Client: Which surface of the target does this minibinder cover?

Consultant: The target is a bacterial DNA-binding protein. The 71-residue binder covers a largely hydrophobic face formed by its helices and strands, and extends along an arginine-rich arm.

Client: Here is the target: MNKSELISEMAKNMNSKKEAEAALDSLLATVTQGLKKGDKITLTGFGTFKVSKRKARTGRNPRTGEAIKIKARKVPQFTAGKALKASVV

And the starting binder: MSRLLAYFMIALALQVELRFAEDDEERREAASNVGRNILPEDKANKVIEFVMSRPPGEEITVDQIDRVLDQ

Here is the predicted structure of the unmutated complex.
Amino acid sequence: MNKSELISEMAKNMNSKKEAEAALDSLLATVTQGLKKGDKITLTGFGTFKVSKRKARTGRNPRTGEAIKIKARKVPQFTAGKALKASVV
Amino acid sequence: MSRLLAYFMIALALQVELRFAEDDEERREAASNVGRNILPEDKANKVIEFVMSRPPGEEITVDQIDRVLDQ
Repeated sequence: MNKSELISEMAKNMNSKKEAEAALDSLLATVTQGLKKGDKITLTGFGTFKVSKRKARTGRNPRTGEAIKIKARKVPQFTAGKALKASVV
Repeated sequence: MSRLLAYFMIALALQVELRFAEDDEERREAASNVGRNILPEDKANKVIEFVMSRPPGEEITVDQIDRVLDQ
């Protein structure tokens, strides 16, 4: 199932495909913003996005190859629930 | 949950992690975390190879990842 197929299925319960697409985009944005605040986002039956810490290090700019300093920061880490894992075996 | 829906949700989760990756090492970590902990080995390898094959700095979309998983 691709994004367009998912949007079409969601649209059956909404007023339009455009509304369904906006809802999916809003979900992604909301998860991102919640993680920036340090929240844990749990989707029952799917899994959990939580905050993980990455250490400061020297990395490489992927476009230029130049050395860059990457600060210690918080990033998302996803852990799958049992139902999701079972669905892909 | 259907297998196809599950693959889309996993692609979405990976896309979220990839948005926070700063370089290729972090992109590989994200793909490995989602792939190896959730997917069968062959699907995990395909997703990791796909992510690492993209031009540096390219934003990888949910649909791209889902297409790899649906193969």

Consultant: All structures and effects on binding here are computed, not measured in a laboratory. Each round mutates the parent, the best binder so far. Mutated residues are always the binder's, and their contact partners the target's.

Client: What comes of F8N, A13I, A21E and D63Q?

Consultant: The variant is a far poorer predicted binder, with no reliable placement on the target. In the parent's first helix, F8 touches target N2, K3 and L6, and A13 meets F49 and F78. Binder A21 grazes R73, and D63 hydrogen bonds to K3's backbone. Losing an aromatic ring or crowding position 13 could be responsible.

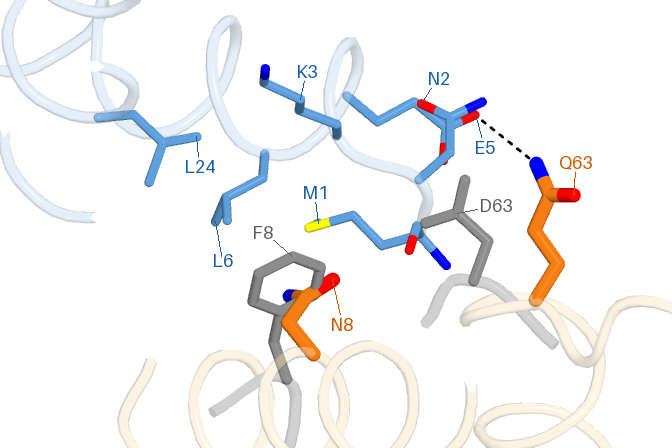
F8N and D63Q, old side chains in gray and new in orange, with target residues including N2, K3 and L6 in blue. Throughout, dashed lines are the polar contacts of just the one model drawn; the text goes by what most predictions agree on, which may be fewer bonds.

Client: And M1Y, E22D and P56F?

Consultant: They make a much poorer predicted binder, whose pose is uncertain. All three lie in loops: M1 makes a backbone hydrogen bond to target S87, E22 rests against I70 and R73, and P56 meets P62. Their effects can't be separated.

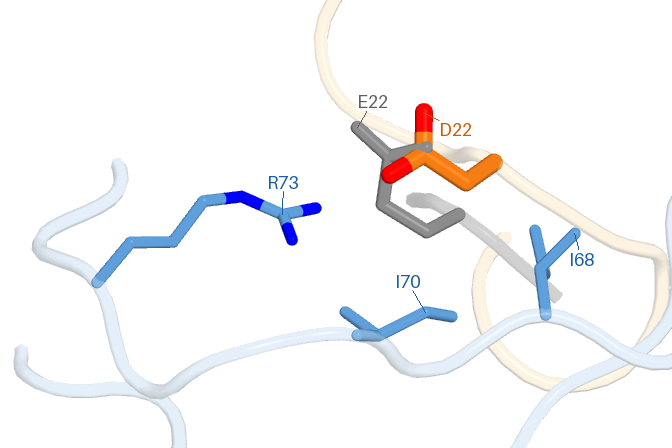
E22D beside target I68, I70 and R73.

Client: How about Q15R, E25L and I38T?

Consultant: This is a better predicted binder and becomes the parent. Q15, in helix 1, only brushes target L28, whereas arginine lies along L24 and L28 and forms salt bridges with E21 and D25. Its long stem and positive tip plausibly suit this greasy patch with an acidic rim. In helix 2, E25L gives up a salt bridge to R57, and I38T keeps F78 but loses A80. Q15R is the likeliest contributor, though it isn't tested alone.

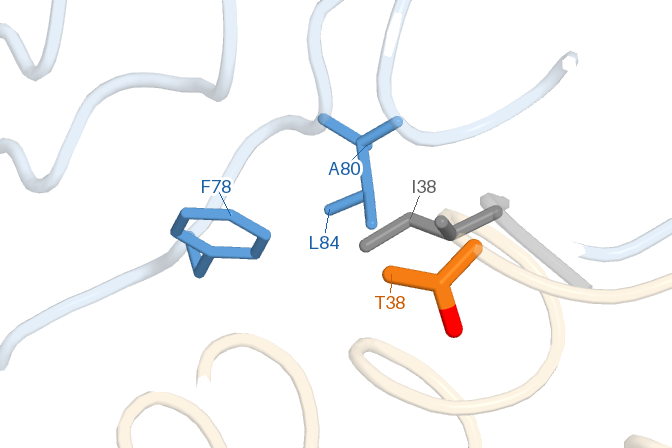
I38T near target F78, A80 and L84, with the old binder overlaid on the new pose.

Client: What does D23L do by itself?

Consultant: It yields a far poorer predicted binder that can't be placed with confidence. The parent's loop aspartate pairs with target R57. Leucine can't, but the trouble may instead be a hydrophobic side chain in a loop that prefers a polar one.

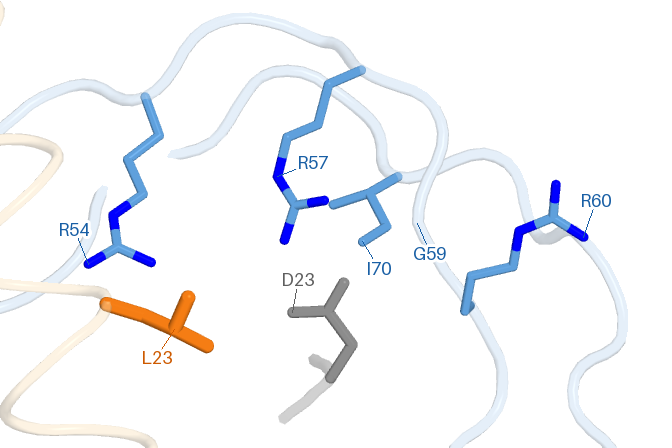
D23L overlaid on the parent's pose, near target R54, R57 and R60.

Client: What about A13K, P56Y and V62K?

Consultant: The result is a much poorer predicted binder with no settled pose. In the parent, A13 faces target F49 and F78, P56 touches P62, and V62 in helix 4 contacts A20 and E21. Burying lysine against two phenylalanines looks costly, though the other mutations may contribute.

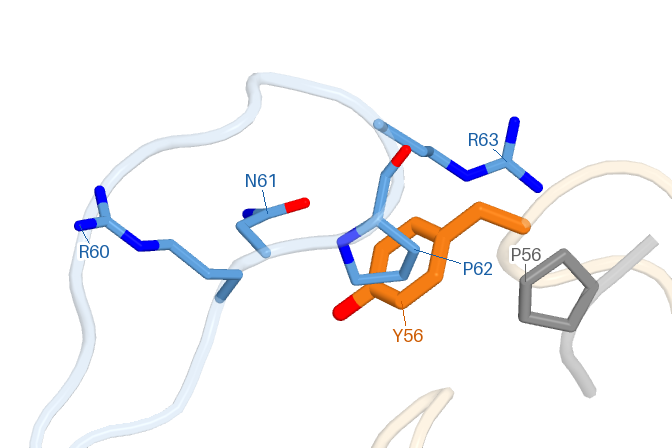
P56Y overlaid on the parent's pose, beside target N61, P62 and R63.

Client: And E26L?

Consultant: That is a poorer predicted binder. E26, in helix 2, forms salt bridges with target R57 and R73 and touches R54, while leucine only leans on R73. This basic patch appears to favor a negative charge.

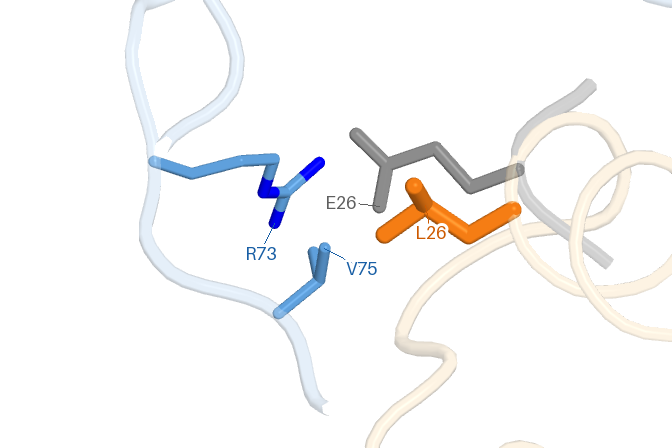
E26L with target R73 and V75, the old binder overlaid on the new pose.

Client: How does the round with N37F, P40M and T61R go?

Consultant: It gives a far poorer predicted binder, with no dependable pose. N37 in helix 2 hydrogen bonds to the backbone of target F78 and A80, which a phenylalanine side chain cannot do. That may matter, but the loop residues P40 and T61, touching V89 and E21 respectively, change too.

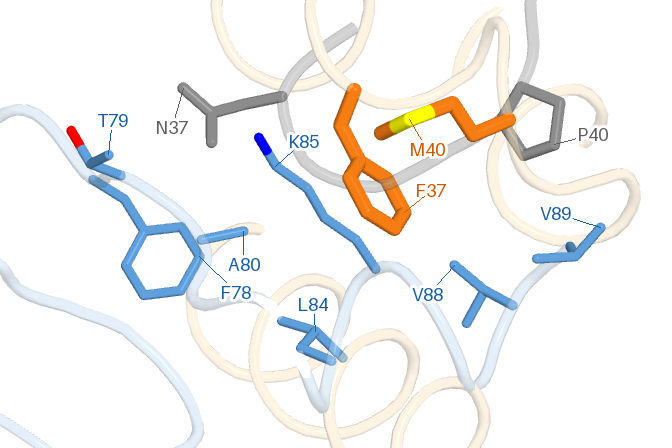
N37F and P40M overlaid on the parent's pose, near target F78, A80 and V89.

Client: What of A11L, L25F, P40V and T61I?

Consultant: Together they produce a much poorer predicted binder of uncertain placement. In the parent, A11 and L25 hardly reach target L24 and R57, while P40 and T61 touch V89 and E21. These contacts don't explain so large a drop.

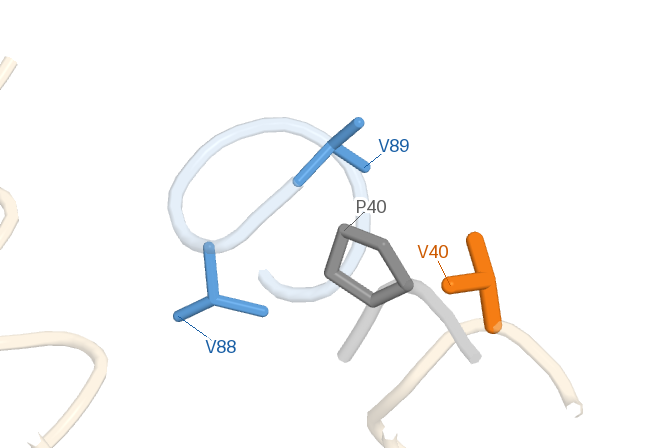
P40V beside target V88 and V89.

Client: And M1Y, D24M, E26W and L39F?

Consultant: A far poorer predicted binder results, without a trustworthy pose. Binder M1 nestles among target F46, A83, L84 and S87 in this parent, D24 skims P62, E26 pairs with R57 and R73, and L39 touches V88. Removing two acids near the basic arm and adding three rings could both hurt.

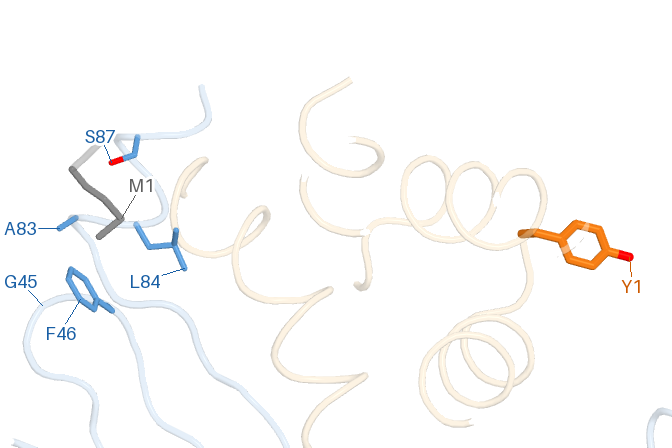
M1Y overlaid on the parent's pose, among target F46, A83, L84 and S87.

Client: What happens with L5S, L12K, E17W and E22I?

Consultant: The design is a much poorer predicted binder, and its position is unresolved. In helix 1, L5 contacts target A11 and F46, L12 contacts L24 and F49, and E17 hydrogen bonds to F78's backbone. Loop residue E22 touches I70. Polar replacements for the leucines probably spoil the hydrophobic face, though no mutation is isolated.

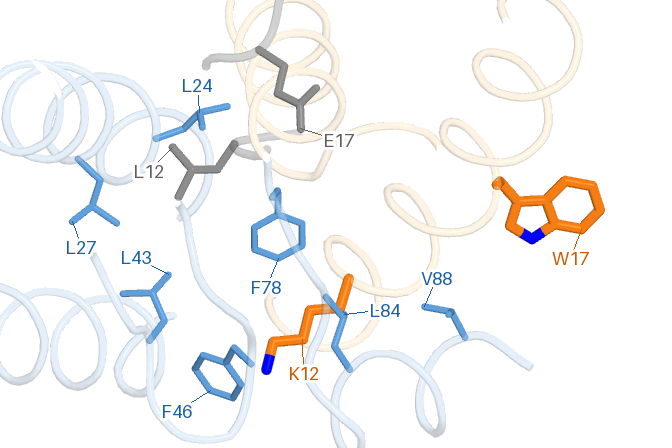
E17W and L12K overlaid on the parent's pose, with target L24, L27 and F78.

Client: How about D23N, E59P, V62I and D66E?

Consultant: These give a better predicted binder, and all four carry forward. In helix 4, I62 keeps target A20 and E21 and adds L24, while E66 retains the salt bridge to K17. N23 loses the R57 bridge and only grazes I68 and I70, so that bridge seems dispensable here. E59P gives up a faint loop contact with L28. Isoleucine's extra carbon may help, but so may new contacts from binder L12 and V16 to target L28.

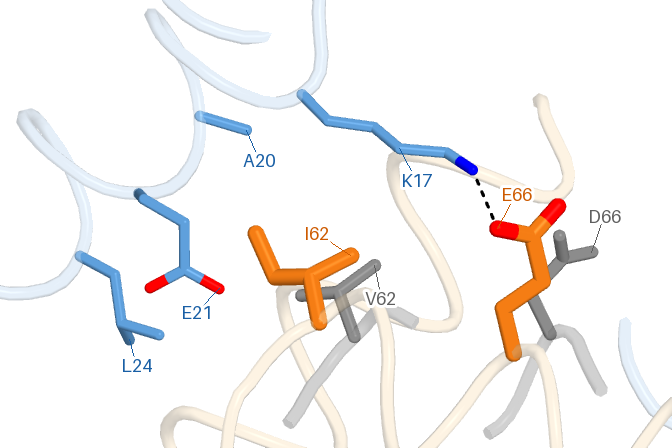
V62I and D66E with target K17, A20, E21 and L24.

Client: What do A13G, E26D, R28H and E66D do?

Consultant: They leave a poorer predicted binder. G13 scarcely reaches target F49 and F78, and the shorter D66 loses the K17 salt bridge. D26 still pairs with R73 and adds R54, though it loses I70, and H28 keeps P62. The losses at 13 and 66 are plausible causes, and glycine also tends to destabilize helices.

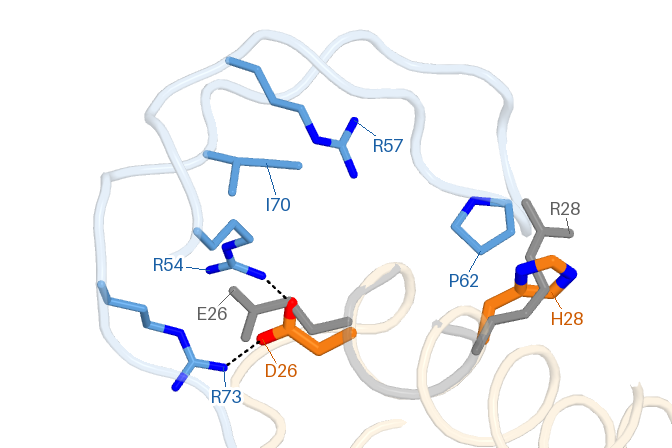
E26D and R28H near target R54, P62 and R73.

Client: And F8L, R19G and F20L?

Consultant: That combination is a far poorer predicted binder. All three trim helix 1. F8 spans target M14, A20, A23, L24 and L27, whereas leucine reaches only A20 and L24. G19 loses L28 and T32, and L20 keeps P76 and the backbone bond to R73 but loses T32 and K36. Thinner packing probably explains the drop.

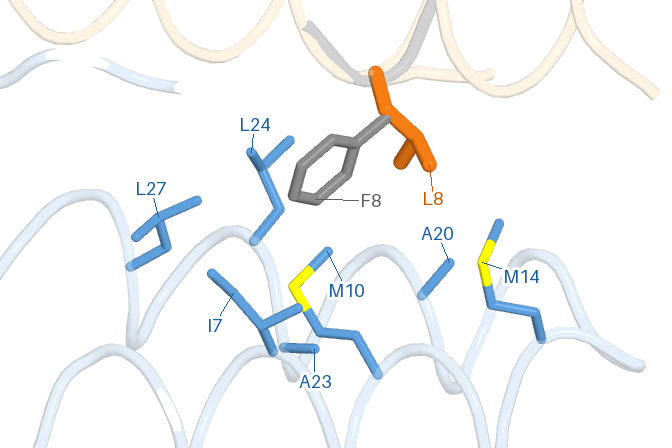
F8L among target M14, A20, A23, L24 and L27.

Client: What about D24T alone?

Consultant: It makes a much poorer predicted binder, with no credible pose. D24, early in helix 2, sits against target N61, P62 and R63 and forms a salt bridge with R63. Threonine is neutral and branched, so it may both release the arm and disturb the helix.

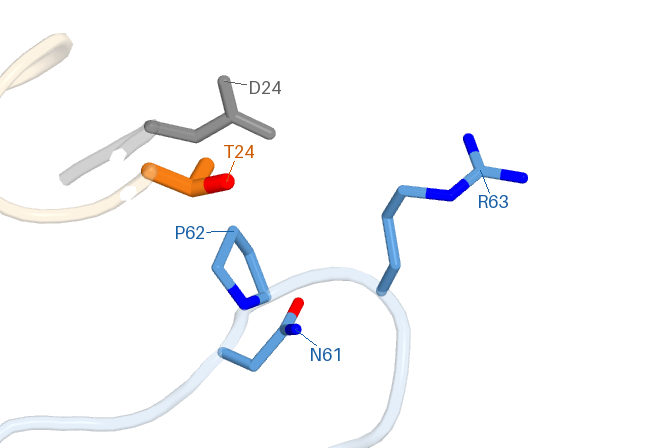
D24T beside target N61, P62 and R63.

Client: And V16R?

Consultant: Here too the outcome is a far poorer predicted binder that can't be reliably positioned. V16, in helix 1, is surrounded by target L28, V31, F49 and P76. That pocket likely has neither room for arginine nor a partner for its charge.

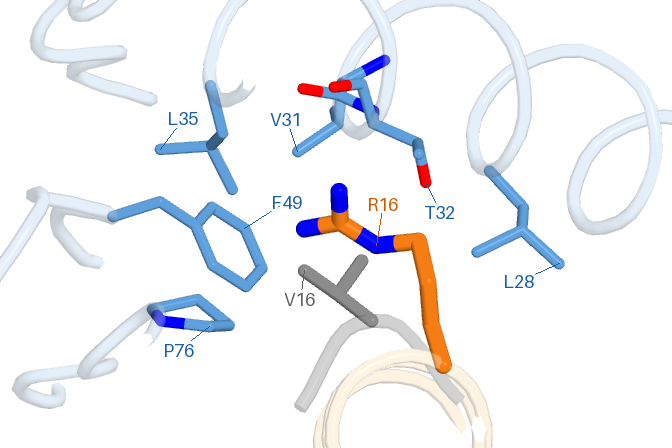
V16R overlaid on the parent's pose, among target L28, V31, F49 and P76.

Client: What does P40A do?

Consultant: It gives a better predicted binder, the new parent. The loop proline touches target V89, while alanine makes no lasting contact. Elsewhere, binder M9 gains target M10 and binder N37 gains a hydrogen bond to A80's backbone, though other contacts lapse. A more flexible loop might let the binder settle better, but the local contacts don't explain the gain.

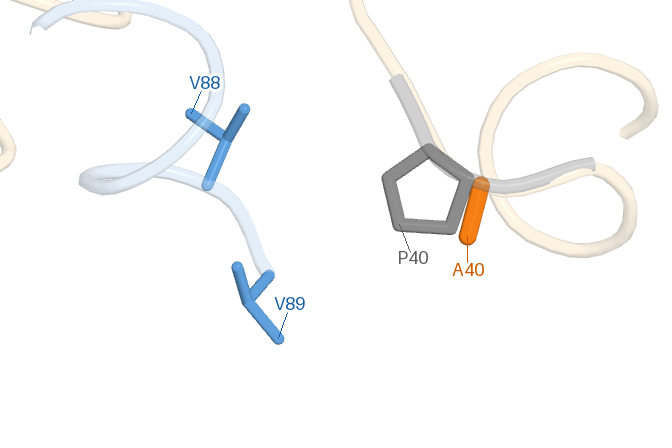
P40A beside target V88 and V89.

Client: How about L4V, A13F, T38W and I62F?

Consultant: This is a much poorer predicted binder, lacking a clear pose. In the parent, L4 touches target M14, A13 meets F49 and F78, T38 meets A80 and L84, and I62 lies against A20, E21 and L24. Three large rings at already packed sites probably overfill the interface.

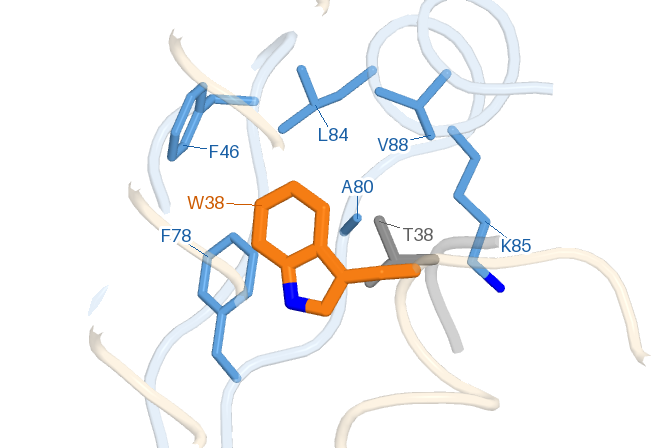
T38W near target F78, A80 and L84.

Client: Which design is best overall?

Consultant: The one carrying Q15R, D23N, E25L, I38T, P40A, E59P, V62I and D66E. It is a far better predicted binder than the start, with a confidently modelled interface.

Its sequence is: MSRLLAYFMIALALRVELRFAENDLERREAASNVGRNTLAEDKANKVIEFVMSRPPGEPITIDQIERVLDQ

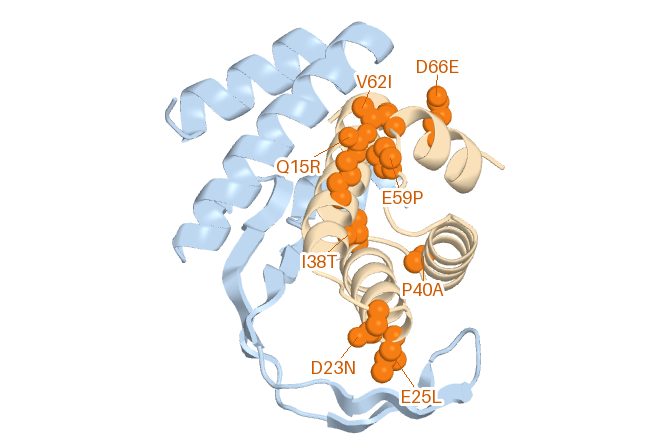
The final complex, with the target pale blue, the binder pale orange and side chains that differ from the start as orange spheres.

Client: So what does this target want from a binder?

Consultant: The predictions favor a closely fitted hydrophobic face on binder helix 1: aromatics at 8 and 20, leucine at 12, alanine at 13 against target F49 and F78, and valine at 16. At its edge, arginine at 15 reaches target E21 and D25.

Around that core, they favor acids at binder 24 and 26 for target R63 and R73, and backbone hydrogen bonds to the strand around target F78 from binder E17 and N37. In helix 4, they favor isoleucine at 62 and a glutamate at 66 long enough to reach target K17. In the binder's loops, they prefer a polar residue at 23 and alanine at 40.

Single mutations support the preferences at 16, 23, 24, 26 and 40; the rest are inferred from contacts and grouped mutations. The predictions argue against putting charge into the hydrophobic face, shrinking its aromatics, forcing large rings into filled sites, or removing the acids at 24 and 26.